# Fitting an antibody to an archaeal ferredoxin

A lysine stands on a helix of this ferredoxin from the TACK group of archaea, where both chains of a starting antibody Fv reach it. Its long hydrocarbon stem and charged tip offer a binder two kinds of chemistry.

Target sequence: MLEKQFNPEMLYNRVVHFYIDKKGFSKDKANKIAQSVVQKEAIRRICKNEECKHFSHDHVRNAETCLVDNCGCNEFTK

Starting Fv: VH: EVQLVESGGGLVQPGGSLRLSCAASGFRVFIFPIHWVRQSPGKGLEWVARINLLLGSTRYADSVKGRFTISADTSKNTAYLQMNSLRAEDTAIYYCSRDLDDEVDYLEYWGQGTLVTVSS VL: DIQMTQSPILLSASVGDRVTITCRASQDIDDELAWYQQRTNGSPRLLIYSASKLQSGVPSRFSGSRSGTDFTLTISSLQPEDEADYYCQQSESSSLTFGAGTKVEIK

Computed backbone of the complex, before any changes:
């Protein structure tokens, strides 16, 4: 299954609007939650290969060879 | 292992400028917010600035707005604090710090600090 | 800005004593408070986050609690290595603020 491309700013904005509009949180609290959500998602998407550390979407089919210049990683490591 | 190493501190005249560096290892500065926090005998611990490259945002304490600029160079995995129009009250040990993995604005990792002395 | 009022400024106690440090926020900050330890010549070390959550690697003799806008750091049995300065920090606002600190000395 192909994973959707990660857009941190779009995710951030969606989370902020949800907590303000649906949960009635203050802007400051919603911003903090959104920052945390985006941070957690970024960490989940980072290749754990010590010589890589690039996003899953930088890998062929989000799983194979990393396409970042001068990266020797051949497999996304969870 | 996460490490942060500050450098660039020194003696500078009032009105002068200095650039501090925060070299990071064990994580990418693009992913995690980097903070600058300073410490002086008169004011204790004082948060200075934060950069979040992932979200493209910066934030400054009111005491340094317009004089200090936080930035980062992802190719060097290094954050910077450009300090202009320095004043005696800016004399402090300057730390860089990184948040917890899962919680923002709780400072888990700290460097050893670099001393900035502003004196005539 | 949210003001963090920390007390006492100086605390002198014996090994084995129960030590309590208090921090009061000038407004509601929910649970968004951290406690830091700083030993002589050292960098700050995160002890407690979210008012009561013990950070990994921190001894269980440290605990944090909240009552409204009053926050407490407790050391259940003071050890020699606990001689340090202790700071609270609010994380509710995007502009972080610290308490003035409490120096804990061993008698």
């Amino acid at each position: 299954m192909l994973e959707k491309q990660f857009n941190p700013e779009m995710l951030y904005n969606r989370v902020v609007h949800f907590y303000i509009d649906k949960k009635g949180f203050s802007k400051d609290k919603a911003n903090k939650i959104a920052q945390s959500v985006v941070q957690k998602e970024a960490i989940r998407r980072i290749c754990k290969n010590e010589e890589c550390k690039h996003f899953s979407h930088d890998h062929v089919r989000n799983a194979e060879t990393c396409l970042v210049d001068n990266c020797g990683c051949n497999e996304f490591t969870k | 292992e996460v490490q942060l190493v500050e450098s660039g501190g020194g003696l500078v005249q009032p009105g002068g400028s200095l650039r501090l560096s925060c070299a990071a290892s064990g994580f990418r500065v693009f992913i995690f917010p980097i903070h600058w926090v300073r410490q002086s005998p008169g004011k204790g611990l004082e948060w200075v600035a934060r950069i979040n490259l992932l979200l493209g945002s910066t934030r400054y304490a009111d005491s340094v707005k317009g004089r200090f600029t936080i930035s980062a160079d992802t190719s060097k995995n290094t954050a910077y604090l450009q300090m202009n129009s320095l004043r005696a009250e800016d004399t402090a040990i300057y730390y860089c710090s990184r948040d917890l993995d899962d919680e923002v604005d709780y400072l888990e990792y700290w460097g050893q600090g670099t001393l900035v002395t502003v004196s005539s | 800005d949210i003001q963090m009022t920390q007390s006492p400024i100086l605390l002198s106690a014996s090994v084995g004593d129960r030590v309590t440090i208090t921090c009061r926020a000038s407004q509601d900050i929910d649970d968004e408070l951290a406690w830091y330890q700083q030993r002589t010549n050292g960098s700050p070390r995160l002890l407690i986050y979210s008012a009561s959550k013990l950070q990994s690697g921190v001894p269980s003799r440290f605990s944090g609690s909240r009552s409204g806008t009053d926050f407490t750091l407790t050391i259940s049995s003071l050890q020699p290595e606990d001689e340090a300065d202790y700071y609270c920090q609010q994380s509710e606002s995007s502009s972080l603020t610290f308490g003035a600190g409490t120096k804990v000395e061993i008698k």

Every structure and binding effect here is computed, not measured. Binder residues carry HC (heavy chain) or LC (light chain), unlabelled residues belong to the target, and numbering runs sequentially along each chain.

That lysine, Lys32, lies in a helical stretch with Asp28, Lys29, Gln35, Ser36 and Gln39. The site also includes nonpolar surface around Pro8, Val38, Ile43 and Phe55. A script picks the changes, and each design is compared with the best so far, called the reference.

## HC Leu54→Gly, HC Asp101→Arg and LC Ser93→Thr

Problem: What do these changes do to predicted binding?

Solution: They reduce it sharply, and the model cannot place the antibody reliably. In the reference, HC Leu54 in CDR-H2 rests on Pro8 and Val38, HC Asp101 in CDR-H3 lies against Ile43, and LC Ser93 in CDR-L3 grazes Lys32. Glycine removes a hydrophobic side chain and arginine reverses a charge, so either could be responsible.

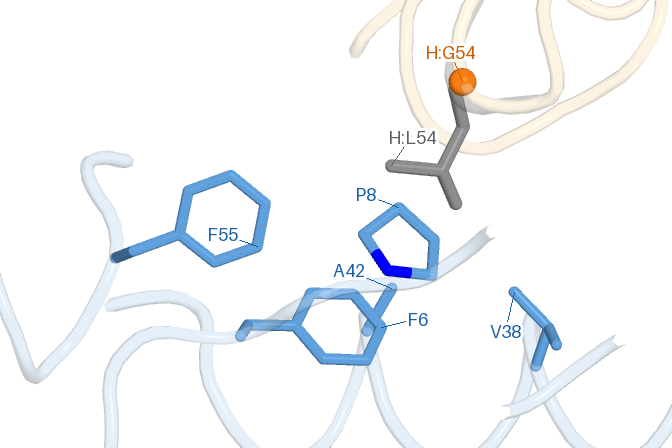
HC Leu54→Gly near Pro8, Val38 and Ala42, with the old side chain gray, the new residue orange and target residues blue. In every panel, a dashed line is a polar contact in that particular model; the description keeps to bonds found in a majority of the models.

## HC Asp102→Gly, HC Val104→Pro and LC Ser93→Thr

Problem: Does predicted binding rise?

Solution: Yes, it rises, and this design becomes the reference. In CDR-H3, HC Gly102 keeps the backbone hydrogen bond to Ser36 and adds one to Gln39. HC Pro104 sits on Gln35 and Ser36, where valine met Lys32 and Gln35. LC Thr93 still only grazes Lys32. Glycine's freedom and proline's rigidity may together shape the loop to the helix, though their effects are not separated.

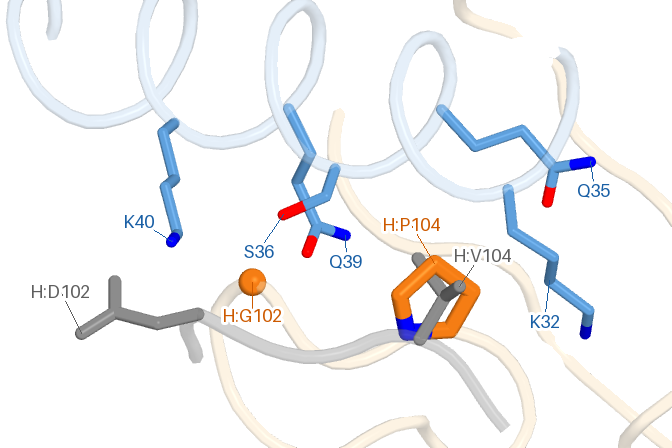
HC Val104→Pro and HC Asp102→Gly beside Lys32, Gln35, Ser36 and Gln39.

## HC Arg28→Gly, HC Pro33→Ser and HC Asp105→Tyr

Problem: Does this design retain, exceed or fall short of the reference's predicted binding?

Solution: It falls far short, with no dependable pose. The changes remove the CDR-H1 side chain that leans on Lys53, HC Arg28, and the acid that pairs with Lys32, HC Asp105. HC Pro33 hardly reaches Gln39, but may help hold CDR-H1 in shape.

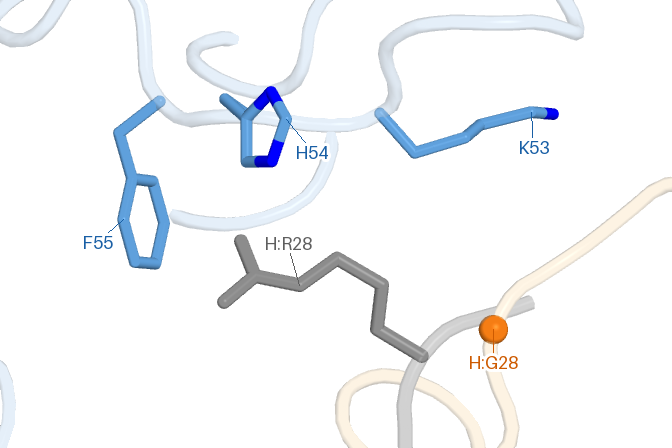
HC Arg28→Gly next to Lys53, His54 and Phe55.

## HC Ile31→Tyr, HC Phe32→Lys and HC Pro104→Asn

Problem: How is binding expected to respond?

Solution: It drops steeply, and the pose becomes uncertain. In the reference's CDR-H1, HC Ile31 covers Ala42, Ile46 and Phe55, and HC Phe32 covers Gln39 and Ile43. A bulkier residue and a charged one plausibly suit this largely greasy patch poorly, but HC Pro104 is also lost from Gln35 and Ser36.

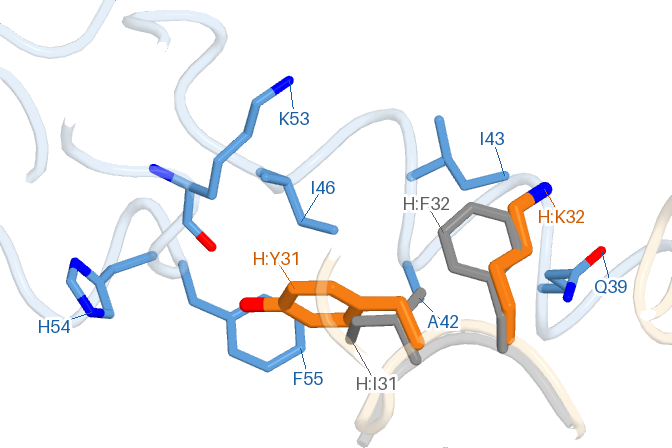
HC Ile31→Tyr and HC Phe32→Lys laid onto the reference pose, near Gln39, Ile43, Ile46 and Phe55.

## HC Leu55→Phe

Problem: Does a larger CDR-H2 side chain raise predicted binding?

Solution: No, it falls. Leucine lies on Pro8 and Tyr12, while phenylalanine keeps Tyr12 and trades Pro8 for Gln35 and Val38. Its neighbour HC Leu54 loses Val38. The ring seems to disturb a shared fit, so extra hydrophobic bulk is not automatically useful.

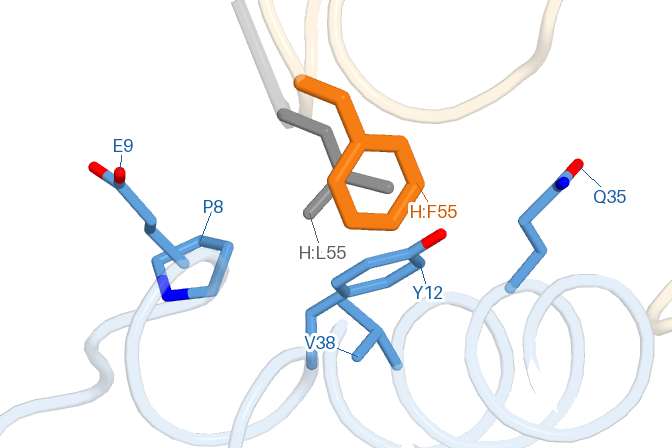
HC Leu55→Phe among Pro8, Tyr12, Gln35 and Val38.

## HC Arg28→Lys, HC Phe32→Ile and HC Leu100→Gln

Problem: Where does predicted binding stand against the reference?

Solution: It is about level, so the reference stays. HC Lys28 leans on Lys53 as arginine did, and HC Ile32 keeps Gln39 and Ile43. HC position 100 in CDR-H3 only skims Gln39 with either residue. The CDR-H1 swaps preserve side-chain character, which may explain the tolerance.

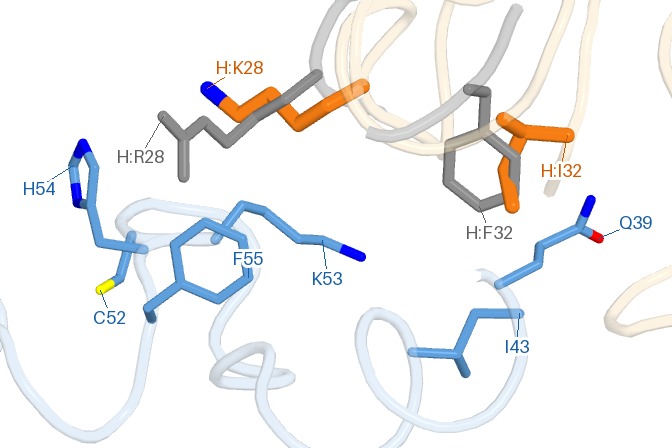
HC Arg28→Lys and HC Phe32→Ile with Gln39, Ile43 and Lys53.

## HC Phe32→Ile, HC Asp101→Glu and LC Asp31→Asn

Problem: What is the predicted effect on binding?

Solution: It is essentially unaltered, and nothing is carried forward. This time HC Ile32 loses Ile43 and only brushes Gln39. HC Glu101 meets Ile43 just as aspartate did, and LC position 31 in CDR-L1 has no lasting contact before or after. The thinner packing at HC position 32 appears affordable in this combination.

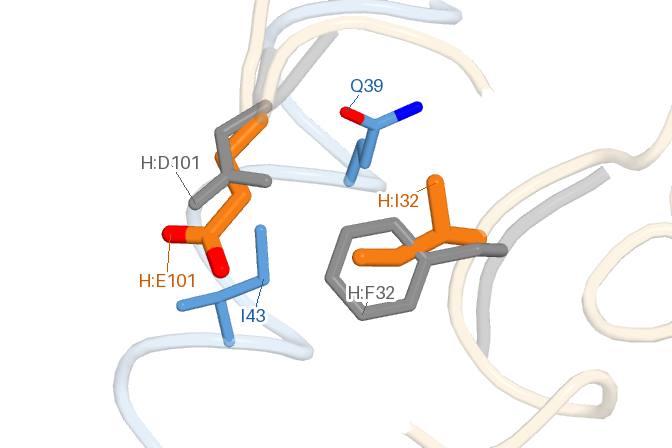
HC Asp101→Glu and HC Phe32→Ile beside Gln39 and Ile43.

## LC Glu92→Leu

Problem: Is binding predicted to rise?

Solution: Yes, and this becomes the reference. The CDR-L3 glutamate sat close to Asp28, one negative charge against another. Leucine removes that pairing and nestles against Asp28 and Lys29, showing that charged residues can offer packing surface too. HC Pro104 gains packing and a backbone hydrogen bond with Lys32, and HC Leu55 regains Val38. Together these apparently outweigh the loss of HC Asp105's salt bridge to Lys32.

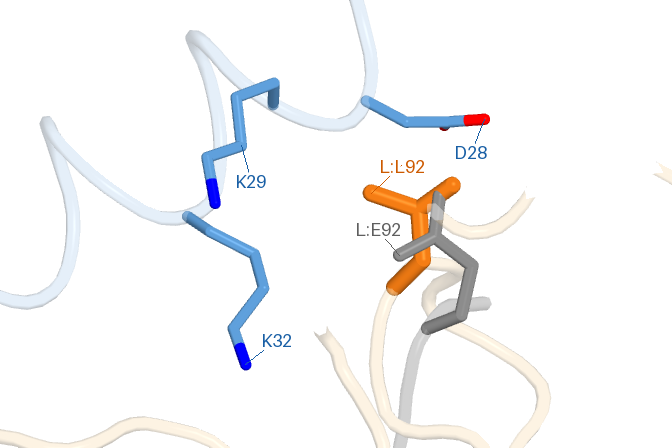
LC Glu92→Leu facing Asp28, Lys29 and Lys32.

## HC Pro33→His, HC Tyr106→Gly and LC Leu92→Phe

Problem: Does modelled binding match, beat or trail the reference?

Solution: It trails by a wide margin. HC His33 reaches Gln35, but LC Phe92 loses leucine's hold on Asp28 and Lys29, and HC Gly106 gives up a faint CDR-H3 touch on Lys32. HC Pro104's hydrogen bond and a salt bridge from LC Asp31 to Lys29 also go. Hydrophobicity alone may be insufficient at LC position 92, though the other changes share suspicion.

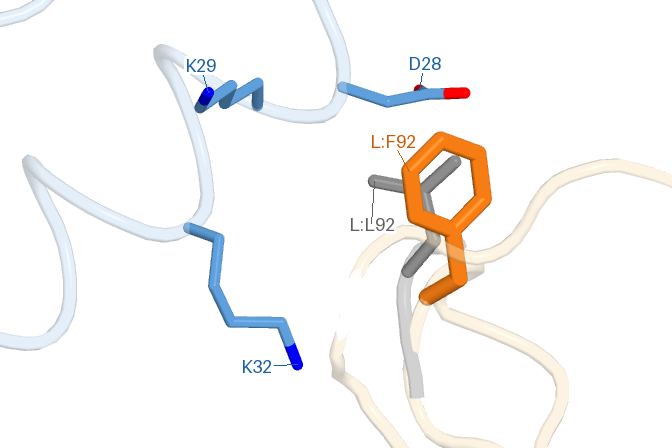
LC Leu92→Phe near Asp28, Lys29 and Lys32.

## HC Asp99→Glu, HC Asp101→Glu and LC Ser91→Ala

Problem: What happens to computed binding?

Solution: It is enhanced, giving a new reference. HC Glu101 packs against Ile43, where aspartate was now only grazing Gln39. HC position 99 in CDR-H3 has no stable contact either way. LC Ala91 in CDR-L3 loses serine's side-chain hydrogen bond to Lys32 but keeps the backbone one. Elsewhere, HC Ile31 gains a backbone hydrogen bond to Gln39, and HC Arg50 bonds to Gln35.

The gain may reflect the whole interface settling. HC Asp101→Glu was already part of a neutral design, and no change here can claim sole credit.

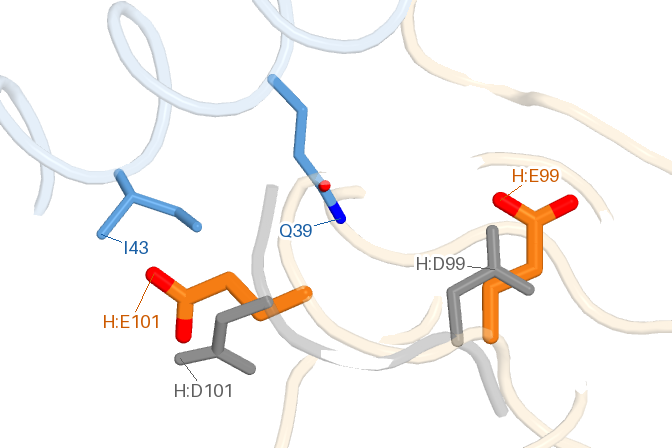
HC Asp101→Glu and HC Asp99→Glu with Gln39 and Ile43.

## HC Leu54→Arg, HC Asp105→Glu and HC Tyr106→Ser

Problem: Does expected binding go up?

Solution: No, it falls heavily. HC Arg54 abandons leucine's seat on Pro8, Val38 and Ala42 and turns to Gln39. HC positions 105 and 106 give up only glancing contacts with Lys32. A charge replacing a well-seated hydrophobic residue is the likeliest cause, though it is not tested alone.

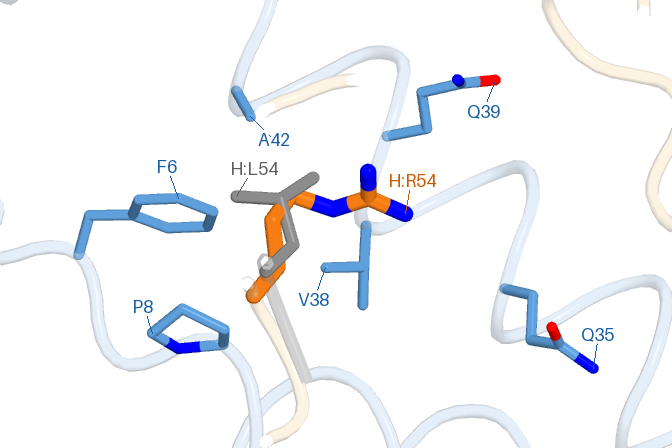
HC Leu54→Arg near Pro8, Val38, Gln39 and Ala42.

## HC Phe30→Trp, HC Pro104→Leu and LC Ala91→Tyr

Problem: How does predicted binding compare with the reference?

Solution: It is far weaker, and no trustworthy pose emerges. In the reference, HC Phe30 in CDR-H1 lies on Phe55, while HC Pro104 and LC Ala91 bring their backbones up to Lys32. Every replacement is larger, so crowding is a reasonable guess.

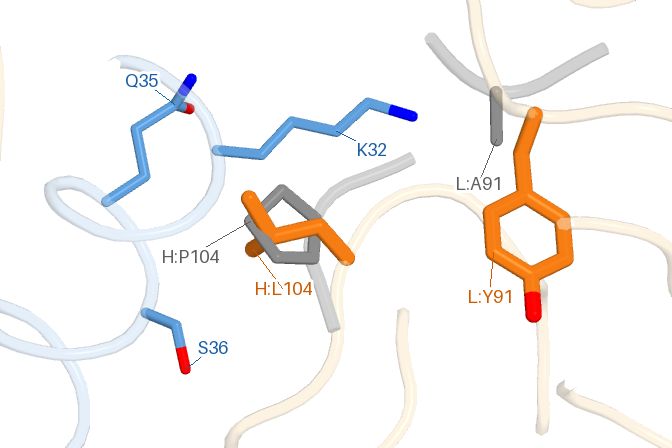
HC Pro104→Leu and LC Ala91→Tyr around Lys32, Gln35 and Ser36.

## LC Leu92→Glu

Problem: What does restoring the glutamate do to predicted binding?

Solution: It reduces it. LC Glu92 makes a backbone hydrogen bond to Lys32, but again puts negative charge beside Asp28 and gives up leucine's packing. LC Asp31 and LC Glu32 lose their salt bridges to Lys29, and HC Pro104 loses its hydrogen bond. Tested alone in both directions, leucine is favored over glutamate here.

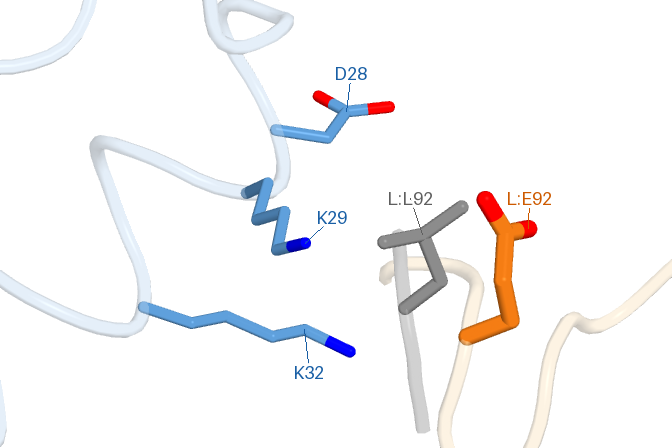
LC Leu92→Glu beside Asp28, Lys29 and Lys32.

## HC Arg50→Thr, HC Pro104→Ser and LC Leu92→Gly

Problem: Does modelled binding increase?

Solution: No, it drops a long way. HC Thr50 in CDR-H2 cannot reach Gln35 as arginine did. HC Ser104 still touches Lys32, but loses the hydrogen bond and the packing on Gln35. LC Gly92 leaves Asp28 and Lys29 uncovered, and the Lys29 salt bridges vanish. These losses probably add up.

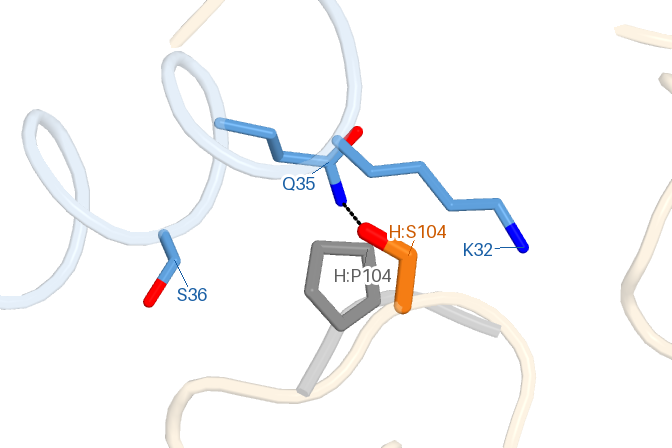
HC Pro104→Ser with Lys32, Gln35 and Ser36.

## HC Pro104→Phe, LC Glu32→Tyr and LC Leu92→Asn

Problem: Does this design keep, exceed or miss the reference's predicted binding?

Solution: It misses by far. HC Phe104 still packs on Lys32 and Gln35, without the backbone bond. LC Tyr32 in CDR-L1 touches Lys32 but cannot replace glutamate's salt bridges to Lys29 and Lys32. LC Asn92 trades leucine's packing for a backbone bond to Lys32. Covering these lysines seems a poor substitute for pairing their charges.

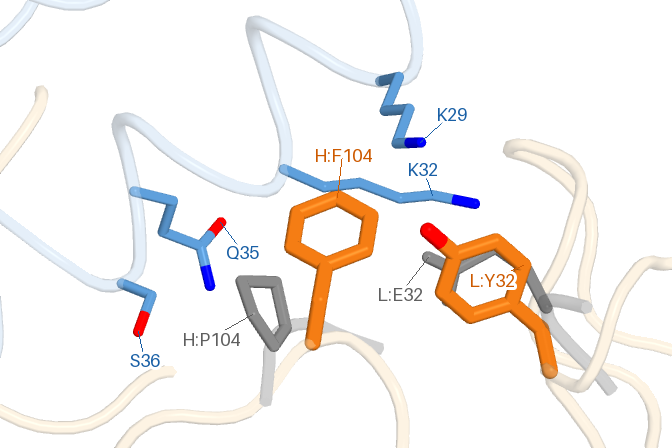
HC Pro104→Phe and LC Glu32→Tyr near Lys29, Lys32 and Gln35.

## LC Ala91→Val, LC Leu92→Pro and LC Thr93→Ile

Problem: What is the predicted consequence for binding?

Solution: It is reduced. LC Val91 keeps the backbone bond to Lys32, and LC Ile93 skims Asp28 as threonine did. LC Pro92 only brushes Asp28 and Lys32, while the Lys29 salt bridges and HC Pro104's hydrogen bond disappear. Proline may lack leucine's reach or reshape CDR-L3.

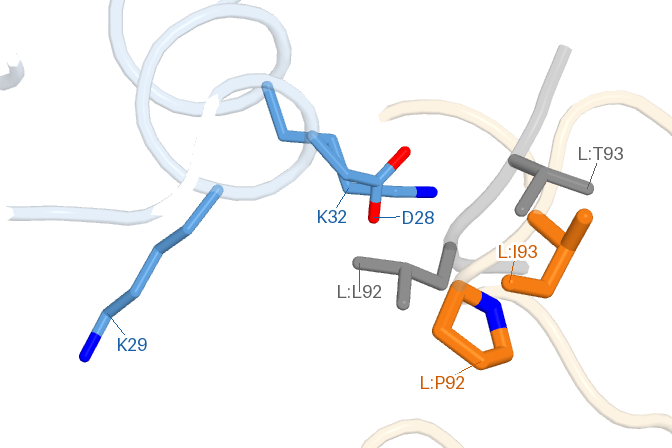
LC Leu92→Pro and LC Thr93→Ile near Asp28, Lys29 and Lys32.

## The resulting antibody

The best design carries HC Asp99→Glu, HC Asp101→Glu, HC Asp102→Gly, HC Val104→Pro, LC Ser91→Ala, LC Glu92→Leu and LC Ser93→Thr. It is predicted to bind far better than the starting Fv, with a confidently modelled interface.

Final sequence: VH: EVQLVESGGGLVQPGGSLRLSCAASGFRVFIFPIHWVRQSPGKGLEWVARINLLLGSTRYADSVKGRFTISADTSKNTAYLQMNSLRAEDTAIYYCSRELEGEPDYLEYWGQGTLVTVSS VL: DIQMTQSPILLSASVGDRVTITCRASQDIDDELAWYQQRTNGSPRLLIYSASKLQSGVPSRFSGSRSGTDFTLTISSLQPEDEADYYCQQALTSSLTFGAGTKVEIK

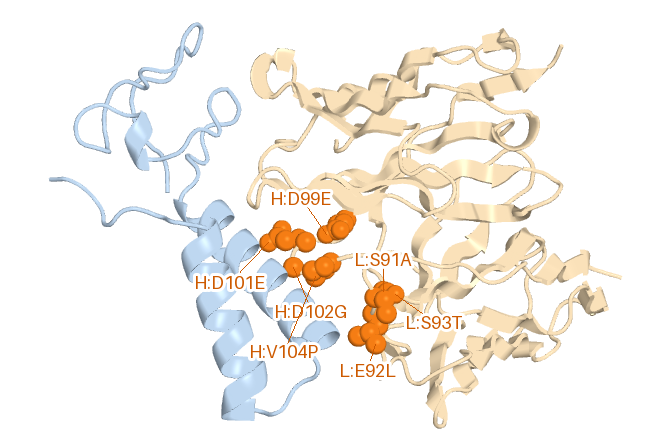
The final complex, with the target pale blue, the binder pale orange and side chains that differ from the start as orange spheres.

## What this target wants

The predictions favor leucines at HC positions 54 and 55 over Pro8, Tyr12, Val38 and Ala42, and hydrophobic residues at HC positions 30 to 32 over Ile43, Ile46 and Phe55. Isoleucine appears tolerable at HC position 32, as does lysine at HC position 28.

Along the helix, they favor HC Gly102, HC Pro104 and LC Ala91, whose backbones bond to Lys32, Ser36 and Gln39, with HC Arg50 reaching Gln35 and HC Glu101 against Ile43. LC Asp31 and LC Glu32 supply negative charge for the lysines, while leucine at LC position 92 fits against Asp28 and Lys29.

The clearest things to avoid, each tested alone, are glutamate at LC position 92 and phenylalanine at HC position 55. Combined changes also argue, less firmly, against charge or glycine in the hydrophobic patches, against replacing HC Pro104, and against stripping the acid from LC position 32.